# Side-chain swaps in a minibinder against a Streptomyces helix-turn-helix regulator

A tryptophan juts from one helix of the target, a helix-turn-helix transcriptional regulator from Streptomyces, offering a broad ring for packing and an NH for hydrogen bonding. A 65-residue minibinder meets it with two helices.

Target sequence: MTRRRQDPNVCGVTAAIAVIDGKWKTLLLWLLESGPHRPAELRRRAPGLSEKVLTQALREMESDGLVHREVYDVLPLKTVYSLTDFGRELADALAPLADWGHRRLERLTETQPRLERLTETQPRLERLTETPSAS

Starting binder: SIEAMEAELERMDKEFIRKYIHLQRNLAPKLSREEYLDEFFKLLWMEKQYRDRKAELEAARAAAA

That tryptophan is the target's Trp30. Binder helix 1 runs past it toward target Trp24 and the loop around Pro47, while helix 2 reaches target Glu33 and the helix bearing His102. All structures and effects here come from computation, with interfaces scored rather than tested by experiment. Each trial modifies the working design, the best so far.

## Trial 1: Trp45His and Arg51Val

Trp45His with Arg51Val is computed to be highly unfavorable. In the starting binder, Trp45 rests against target His102 and Arg51 forms a salt bridge with target Glu33. The variant cannot be placed reliably, so its contacts are unknown, and it is dropped.

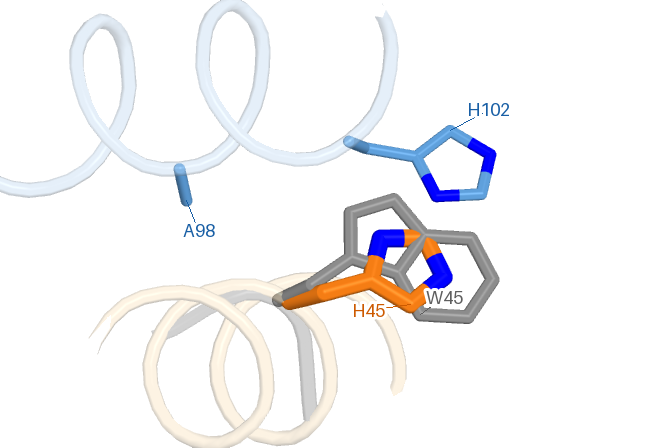
Trp45His, overlaid on the earlier pose, near target Ala98 and His102, with the old side chain gray, the new one orange and target residues blue. In every panel, a dashed line is a polar contact in that particular model; the description keeps to bonds found in a majority of the models.

## Trial 2: Ile21Ala and Tyr36Trp

With Ile21Ala and Tyr36Trp, computed binding goes down sharply. Binder Ile21 spans target Trp24, Ala46 and Pro47, whereas alanine reaches only Trp24, probably leaving a hydrophobic gap. Binder Tyr36 grazes target Ile20, and its replacement finds no lasting partner. Neither swap is kept.

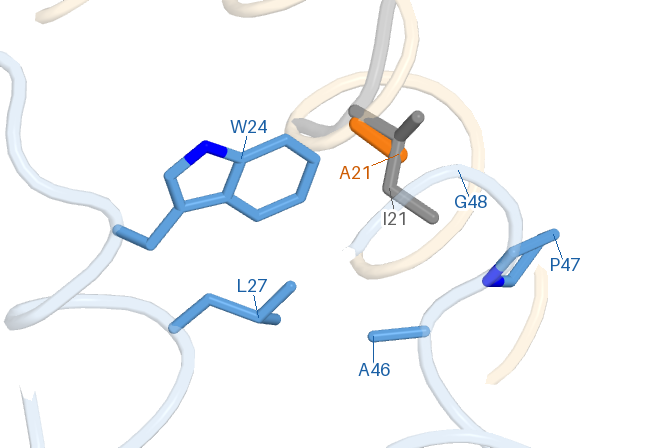
Ile21Ala among target Trp24, Ala46 and Pro47.

## Trial 3: Phe40Leu and Lys42Ile

Phe40Leu and Lys42Ile are predicted to destabilize the complex greatly. Leucine only brushes target Ile20 and Thr26, where phenylalanine packs, and binder position 42 trades target Leu105 for Leu125 and Leu128. The binder shifts, losing packing on target Leu27 and Gly101 and a salt bridge to Arg104, which may account for the drop.

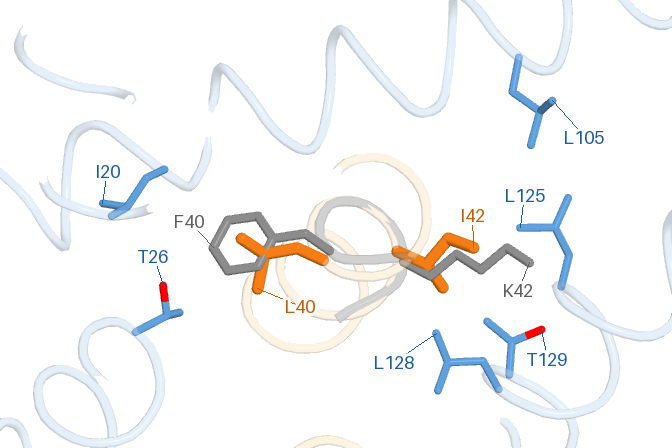
Phe40Leu and Lys42Ile with target Ile20, Thr26, Leu105, Leu125 and Leu128.

## Trial 4: Arg25Asn and Trp45Tyr

With Arg25Asn and Trp45Tyr, the modelled interface improves, and this becomes the working design. Binder Asn25 stays against target Trp24 and replaces arginine's packing on Gly48 with a backbone hydrogen bond, a natural role for a short amide beside a loop. Binder Tyr45 preserves the ring contact with target His102, and binder Ile21 gains target Gly48. Either swap could supply the benefit.

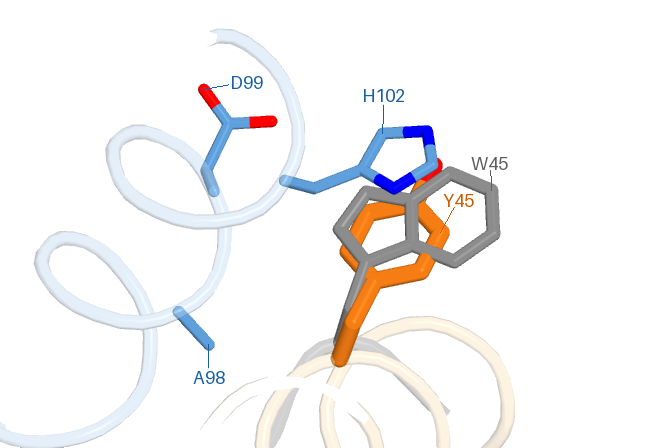
Trp45Tyr beside target Ala98, Asp99 and His102.

## Trial 5: Ile17Tyr and Phe41Tyr

The variant carrying Ile17Tyr and Phe41Tyr is far inferior by the score. In the working design, Ile17 nestles among target Leu31, Arg45 and Ala46, and Phe41 lies on target Leu97. Added bulk or hydroxyl groups may suit these largely nonpolar contacts poorly, but the variant yields no trustworthy arrangement to check.

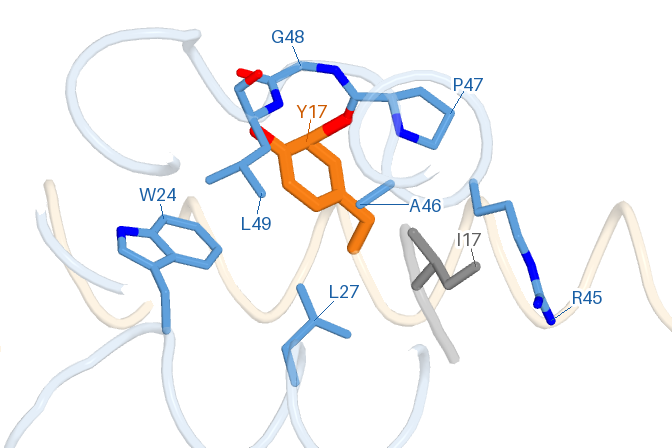
Ile17Tyr near target Trp24, Leu27, Arg45 and Ala46.

## Trial 6: Ile17Trp and Glu47Leu

Ile17Trp and Glu47Leu send computed binding steeply down. Binder Trp17 leaves target Leu31, spreads onto Trp24, Leu27 and Pro47, and hydrogen-bonds to the Arg45 backbone. Binder Leu47 keeps target Trp30 and adds Leu27. However, the binder loses Asp13's hydrogen bond and Phe16's packing to target Trp30, along with Tyr20's contact with target Thr26. The large ring may win its contacts by displacing its neighbors.

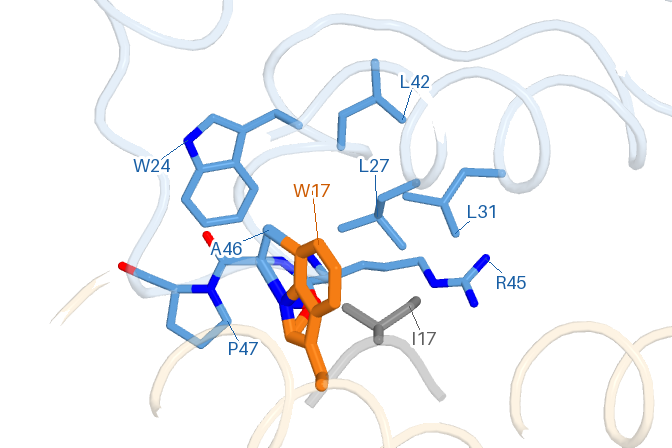
Ile17Trp amid target Trp24, Leu27, Leu31, Arg45 and Pro47.

## Trial 7: Gln24Glu and Arg51Ile

Under Gln24Glu and Arg51Ile, the modelled interface deteriorates markedly. Binder Glu24 still lies against target Lys23 and Trp24 but, lacking glutamine's amide donor, loses the hydrogen bond to the Lys23 backbone. Binder Ile51 gives up salt bridges to target Glu33 and Asp92 and makes no stable contact. Both polar losses plausibly matter.

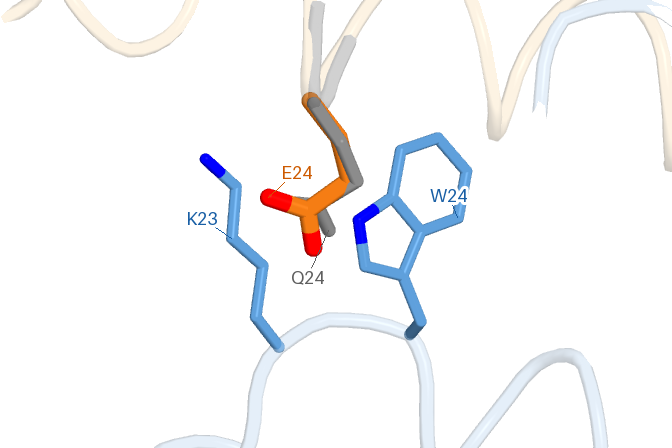
Gln24Glu next to target Lys23 and Trp24.

## Trial 8: Asp13Ala and Arg51Tyr

Asp13Ala plus Arg51Tyr is computed to be unfavorable. Both new side chains touch target Trp30, as does binder Ile17, which leaves target Leu31. Gone are the aspartate's hydrogen bond to target Trp30, its salt bridge to Arg45, and the arginine's bridges to Glu33 and Asp92. Extra packing apparently does not repay these losses.

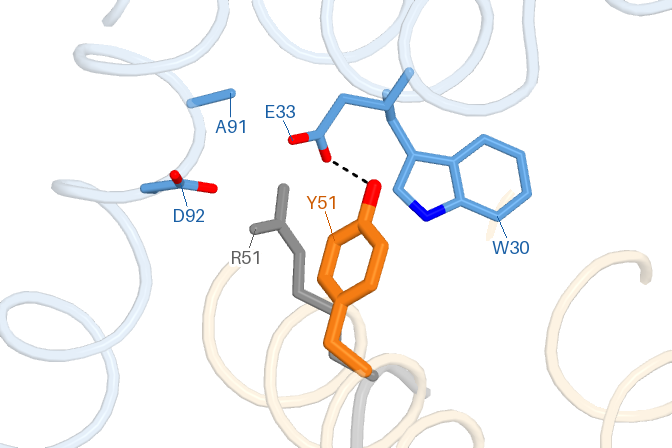
Arg51Tyr with target Trp30, Glu33, Ala91 and Asp92.

## Trial 9: Phe40Met and Glu47Tyr

Phe40Met and Glu47Tyr are predicted to stabilize the complex, and both enter the working design. Binder Glu47 touches target Trp30 but holds a negative charge near Glu33. Tyrosine removes that repulsion, hydrogen-bonds to target Glu33 and packs against Thr26, Trp30 and Glu33. Binder Met40 only skims target Ile20 and Thr26, so the tyrosine is the likelier contributor, though it is not tested alone.

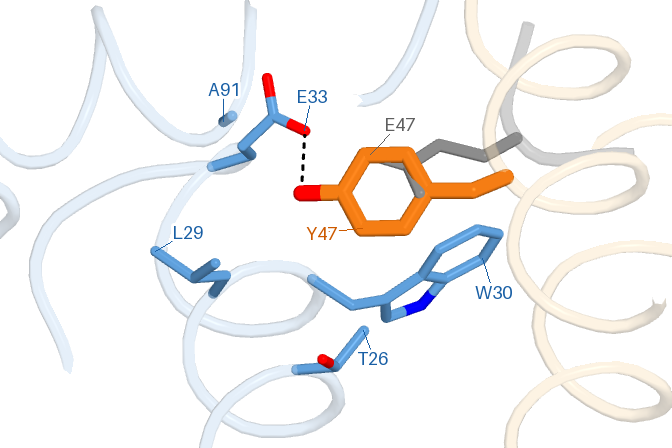
Glu47Tyr facing target Thr26, Leu29, Trp30 and Glu33.

## Trial 10: Tyr20Ile and Tyr47His

After Tyr20Ile and Tyr47His, computed binding goes far down. Binder Tyr20 hydrogen-bonds to the target Lys23 backbone and lies across Lys23, Trp24, Thr26 and Leu27, while isoleucine meets only Leu27 and Trp30. Binder His47 retains target Trp30 and the hydrogen bond to Glu33 but loses packing on Thr26 and Glu33. Both sites seem to suit tyrosine's long reach and polar tip.

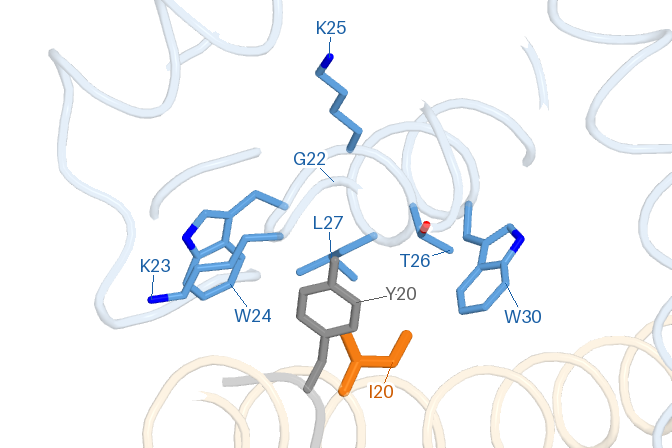
Tyr20Ile with target Lys23, Trp24, Thr26, Leu27 and Trp30.

## Trial 11: Tyr36Pro and Met40Trp

Tyr36Pro with Met40Trp is much inferior by the score. Binder Trp40 settles against target Ile20, while Pro36 loses tyrosine's faint contact with target Lys23. Helix 2 gains packing elsewhere, but binder Ile17 and Asn25 part from target Ala46 and Trp24, respectively. Proline, lacking a backbone NH, may distort the helix, or the tryptophan may tilt the binder.

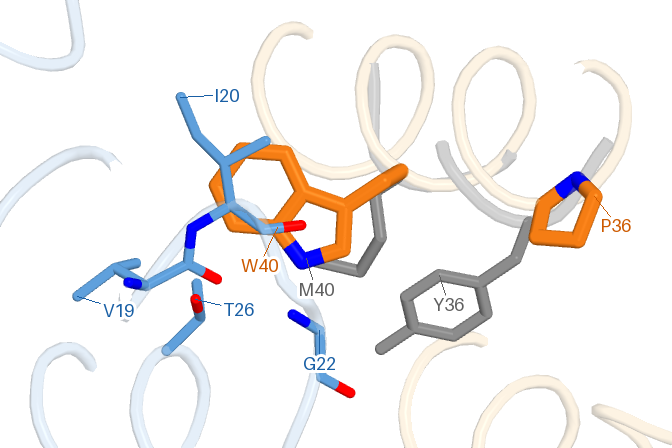
Met40Trp and Tyr36Pro, with the old binder overlaid on the new pose, near target Ile20, Gly22 and Thr26.

## Trial 12: Phe16Trp and Arg51Tyr

Phe16Trp and Arg51Tyr are predicted to destabilize the complex severely. Binder Trp16 keeps target Leu27 and Trp30 and adds Thr26. Binder Tyr51 merely leans on target Glu33, forfeiting salt bridges to Glu33 and Asp92 and a hydrogen bond to the Ala91 backbone. Binder Tyr47 also stops packing against target Glu33. A neutral ring is probably a poor substitute for arginine between two acids.

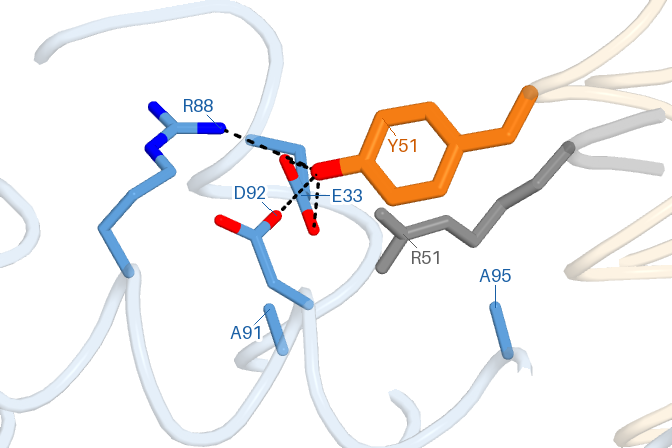
Arg51Tyr among target Glu33, Ala91 and Asp92.

## Trial 13: Tyr20Trp and Tyr50Ile

With Tyr20Trp and Tyr50Ile, the modelled interface deteriorates. Binder Trp20 keeps the backbone hydrogen bond to target Lys23 but no longer packs against that residue. Binder Ile50 touches target Trp30, as tyrosine does. Binder Asp13 and Phe16 lose packing on target Trp30 and Leu27, respectively, suggesting that the larger ring crowds helix 1.

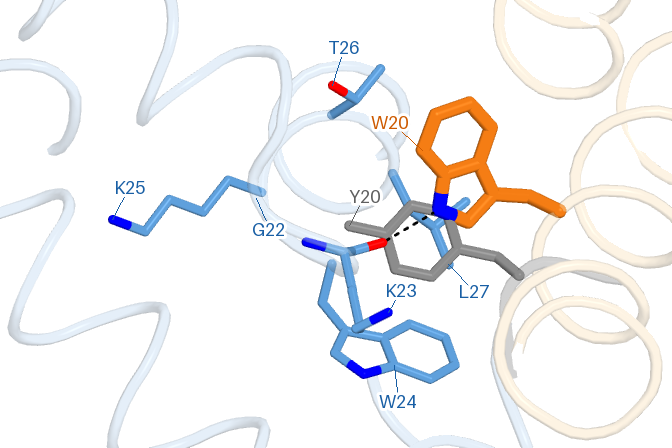
Tyr20Trp alongside target Lys23, Trp24, Thr26 and Leu27.

## Trial 14: Asn25Asp and Tyr36Arg

The pairing of Asn25Asp and Tyr36Arg is computed to be unfavorable. Binder Asp25 has only a glancing contact with target Trp24, where asparagine packs, and Arg36 loses tyrosine's light touch on target Lys23. Binder Ile17 loses target Ala46, while binder Tyr20 gains a hydrogen bond to the target Leu27 backbone. These mixed changes do not clearly explain the result.

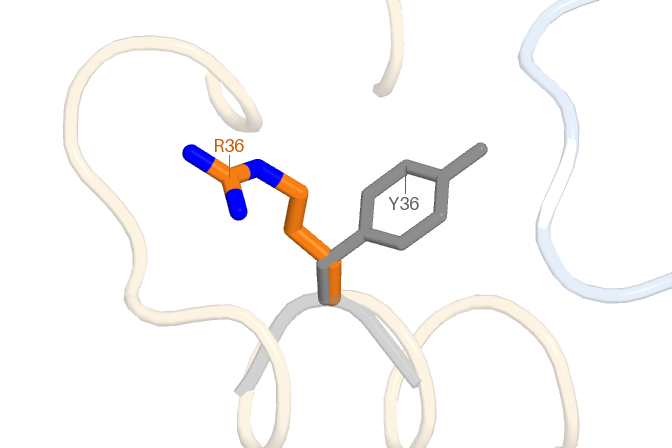
Tyr36Arg, with the old binder overlaid on the new pose and no target residue near enough to draw.

## Trial 15: Lys48Asn and Arg51Tyr

Lys48Asn and Arg51Tyr bring computed binding down substantially. Binder Asn48 stays on target Ala95 but exchanges lysine's salt bridge with Asp99 for a hydrogen bond. Binder Tyr51 again rests on target Glu33 without arginine's polar links. Removing two positive charges opposite an acidic surface is the likely cost.

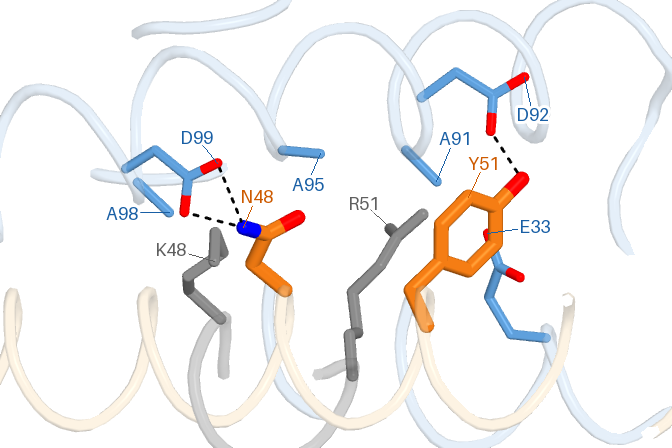
Lys48Asn and Arg51Tyr opposite target Glu33, Asp92, Ala95 and Asp99.

## Trial 16: Asp13Gly and Ile21Val

The variant with Asp13Gly and Ile21Val is superior by the score and becomes the working design. Binder Val21 covers target Trp24, Ala46 and Pro47, where isoleucine by now touches Ala46 and Gly48. Binder Gly13 hardly reaches target Trp30, giving up the hydrogen bond to it and the salt bridge to Arg45.

Elsewhere, binder Tyr20 gains hydrogen bonds to the backbone of target Thr26 and Leu27. Binder Ile17 moves from target Leu31 and Ala46 to Trp30, and binder Asn25 leaves target Trp24. The smaller residues may let helix 1 seat more comfortably.

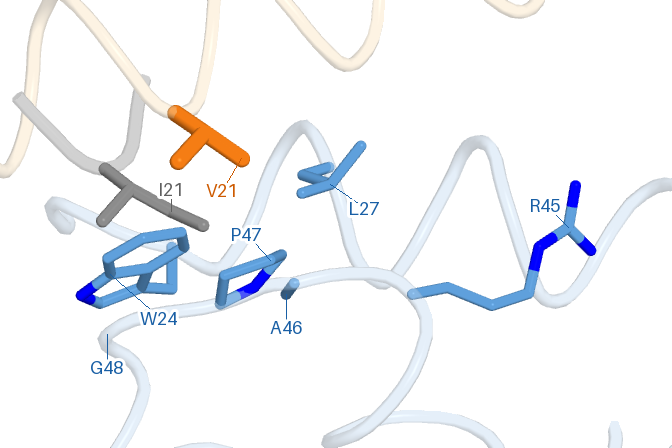
Ile21Val among target Trp24, Ala46, Pro47 and Gly48.

## The final design

The best design comes from trial 16 and is far superior to the start by the score. It carries Asp13Gly, Ile21Val, Arg25Asn, Phe40Met, Trp45Tyr and Glu47Tyr.

Final binder: SIEAMEAELERMGKEFIRKYVHLQNNLAPKLSREEYLDEMFKLLYMYKQYRDRKAELEAARAAAA

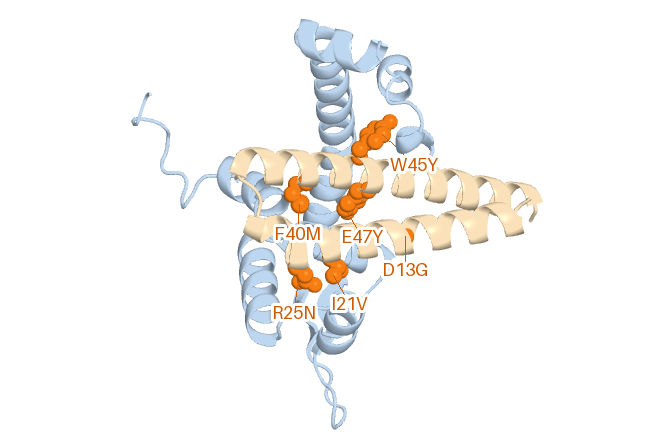
The final complex, with the target pale blue, the binder pale orange and side chains that differ from the start as orange spheres.

## What this target wants

Because every trial pairs two swaps, preferences at single positions are inferences. On binder helix 1, the predictions favor Tyr20 and Gln24, which combine packing with hydrogen bonds to the target backbone around Lys23. They also favor binder Phe16 and Ile17 against target Trp30, a branched aliphatic residue at 21 between target Trp24 and Pro47, and a neutral amide at 25 beside that loop.

On binder helix 2, they favor tyrosine at 47, bridging target Trp30 and Glu33, and positive charges at 48 and 51, facing target Asp99, Glu33 and Asp92. Binder Phe41, Leu44 and Tyr45 cover the target helix from Leu94 to His102. Binder Tyr50 flanks target Trp30, and binder Arg33, never swapped, pairs with target Asp21. The binder's salt bridge at 13 and close packing at 40 appear dispensable.

The predictions argue against removing binder Arg51, placing large rings at 17, replacing Tyr20, trimming 21 to alanine or setting an acid beside target Glu33. Every variant that replaces binder Tyr36 also fares worse, although that residue scarcely meets the target.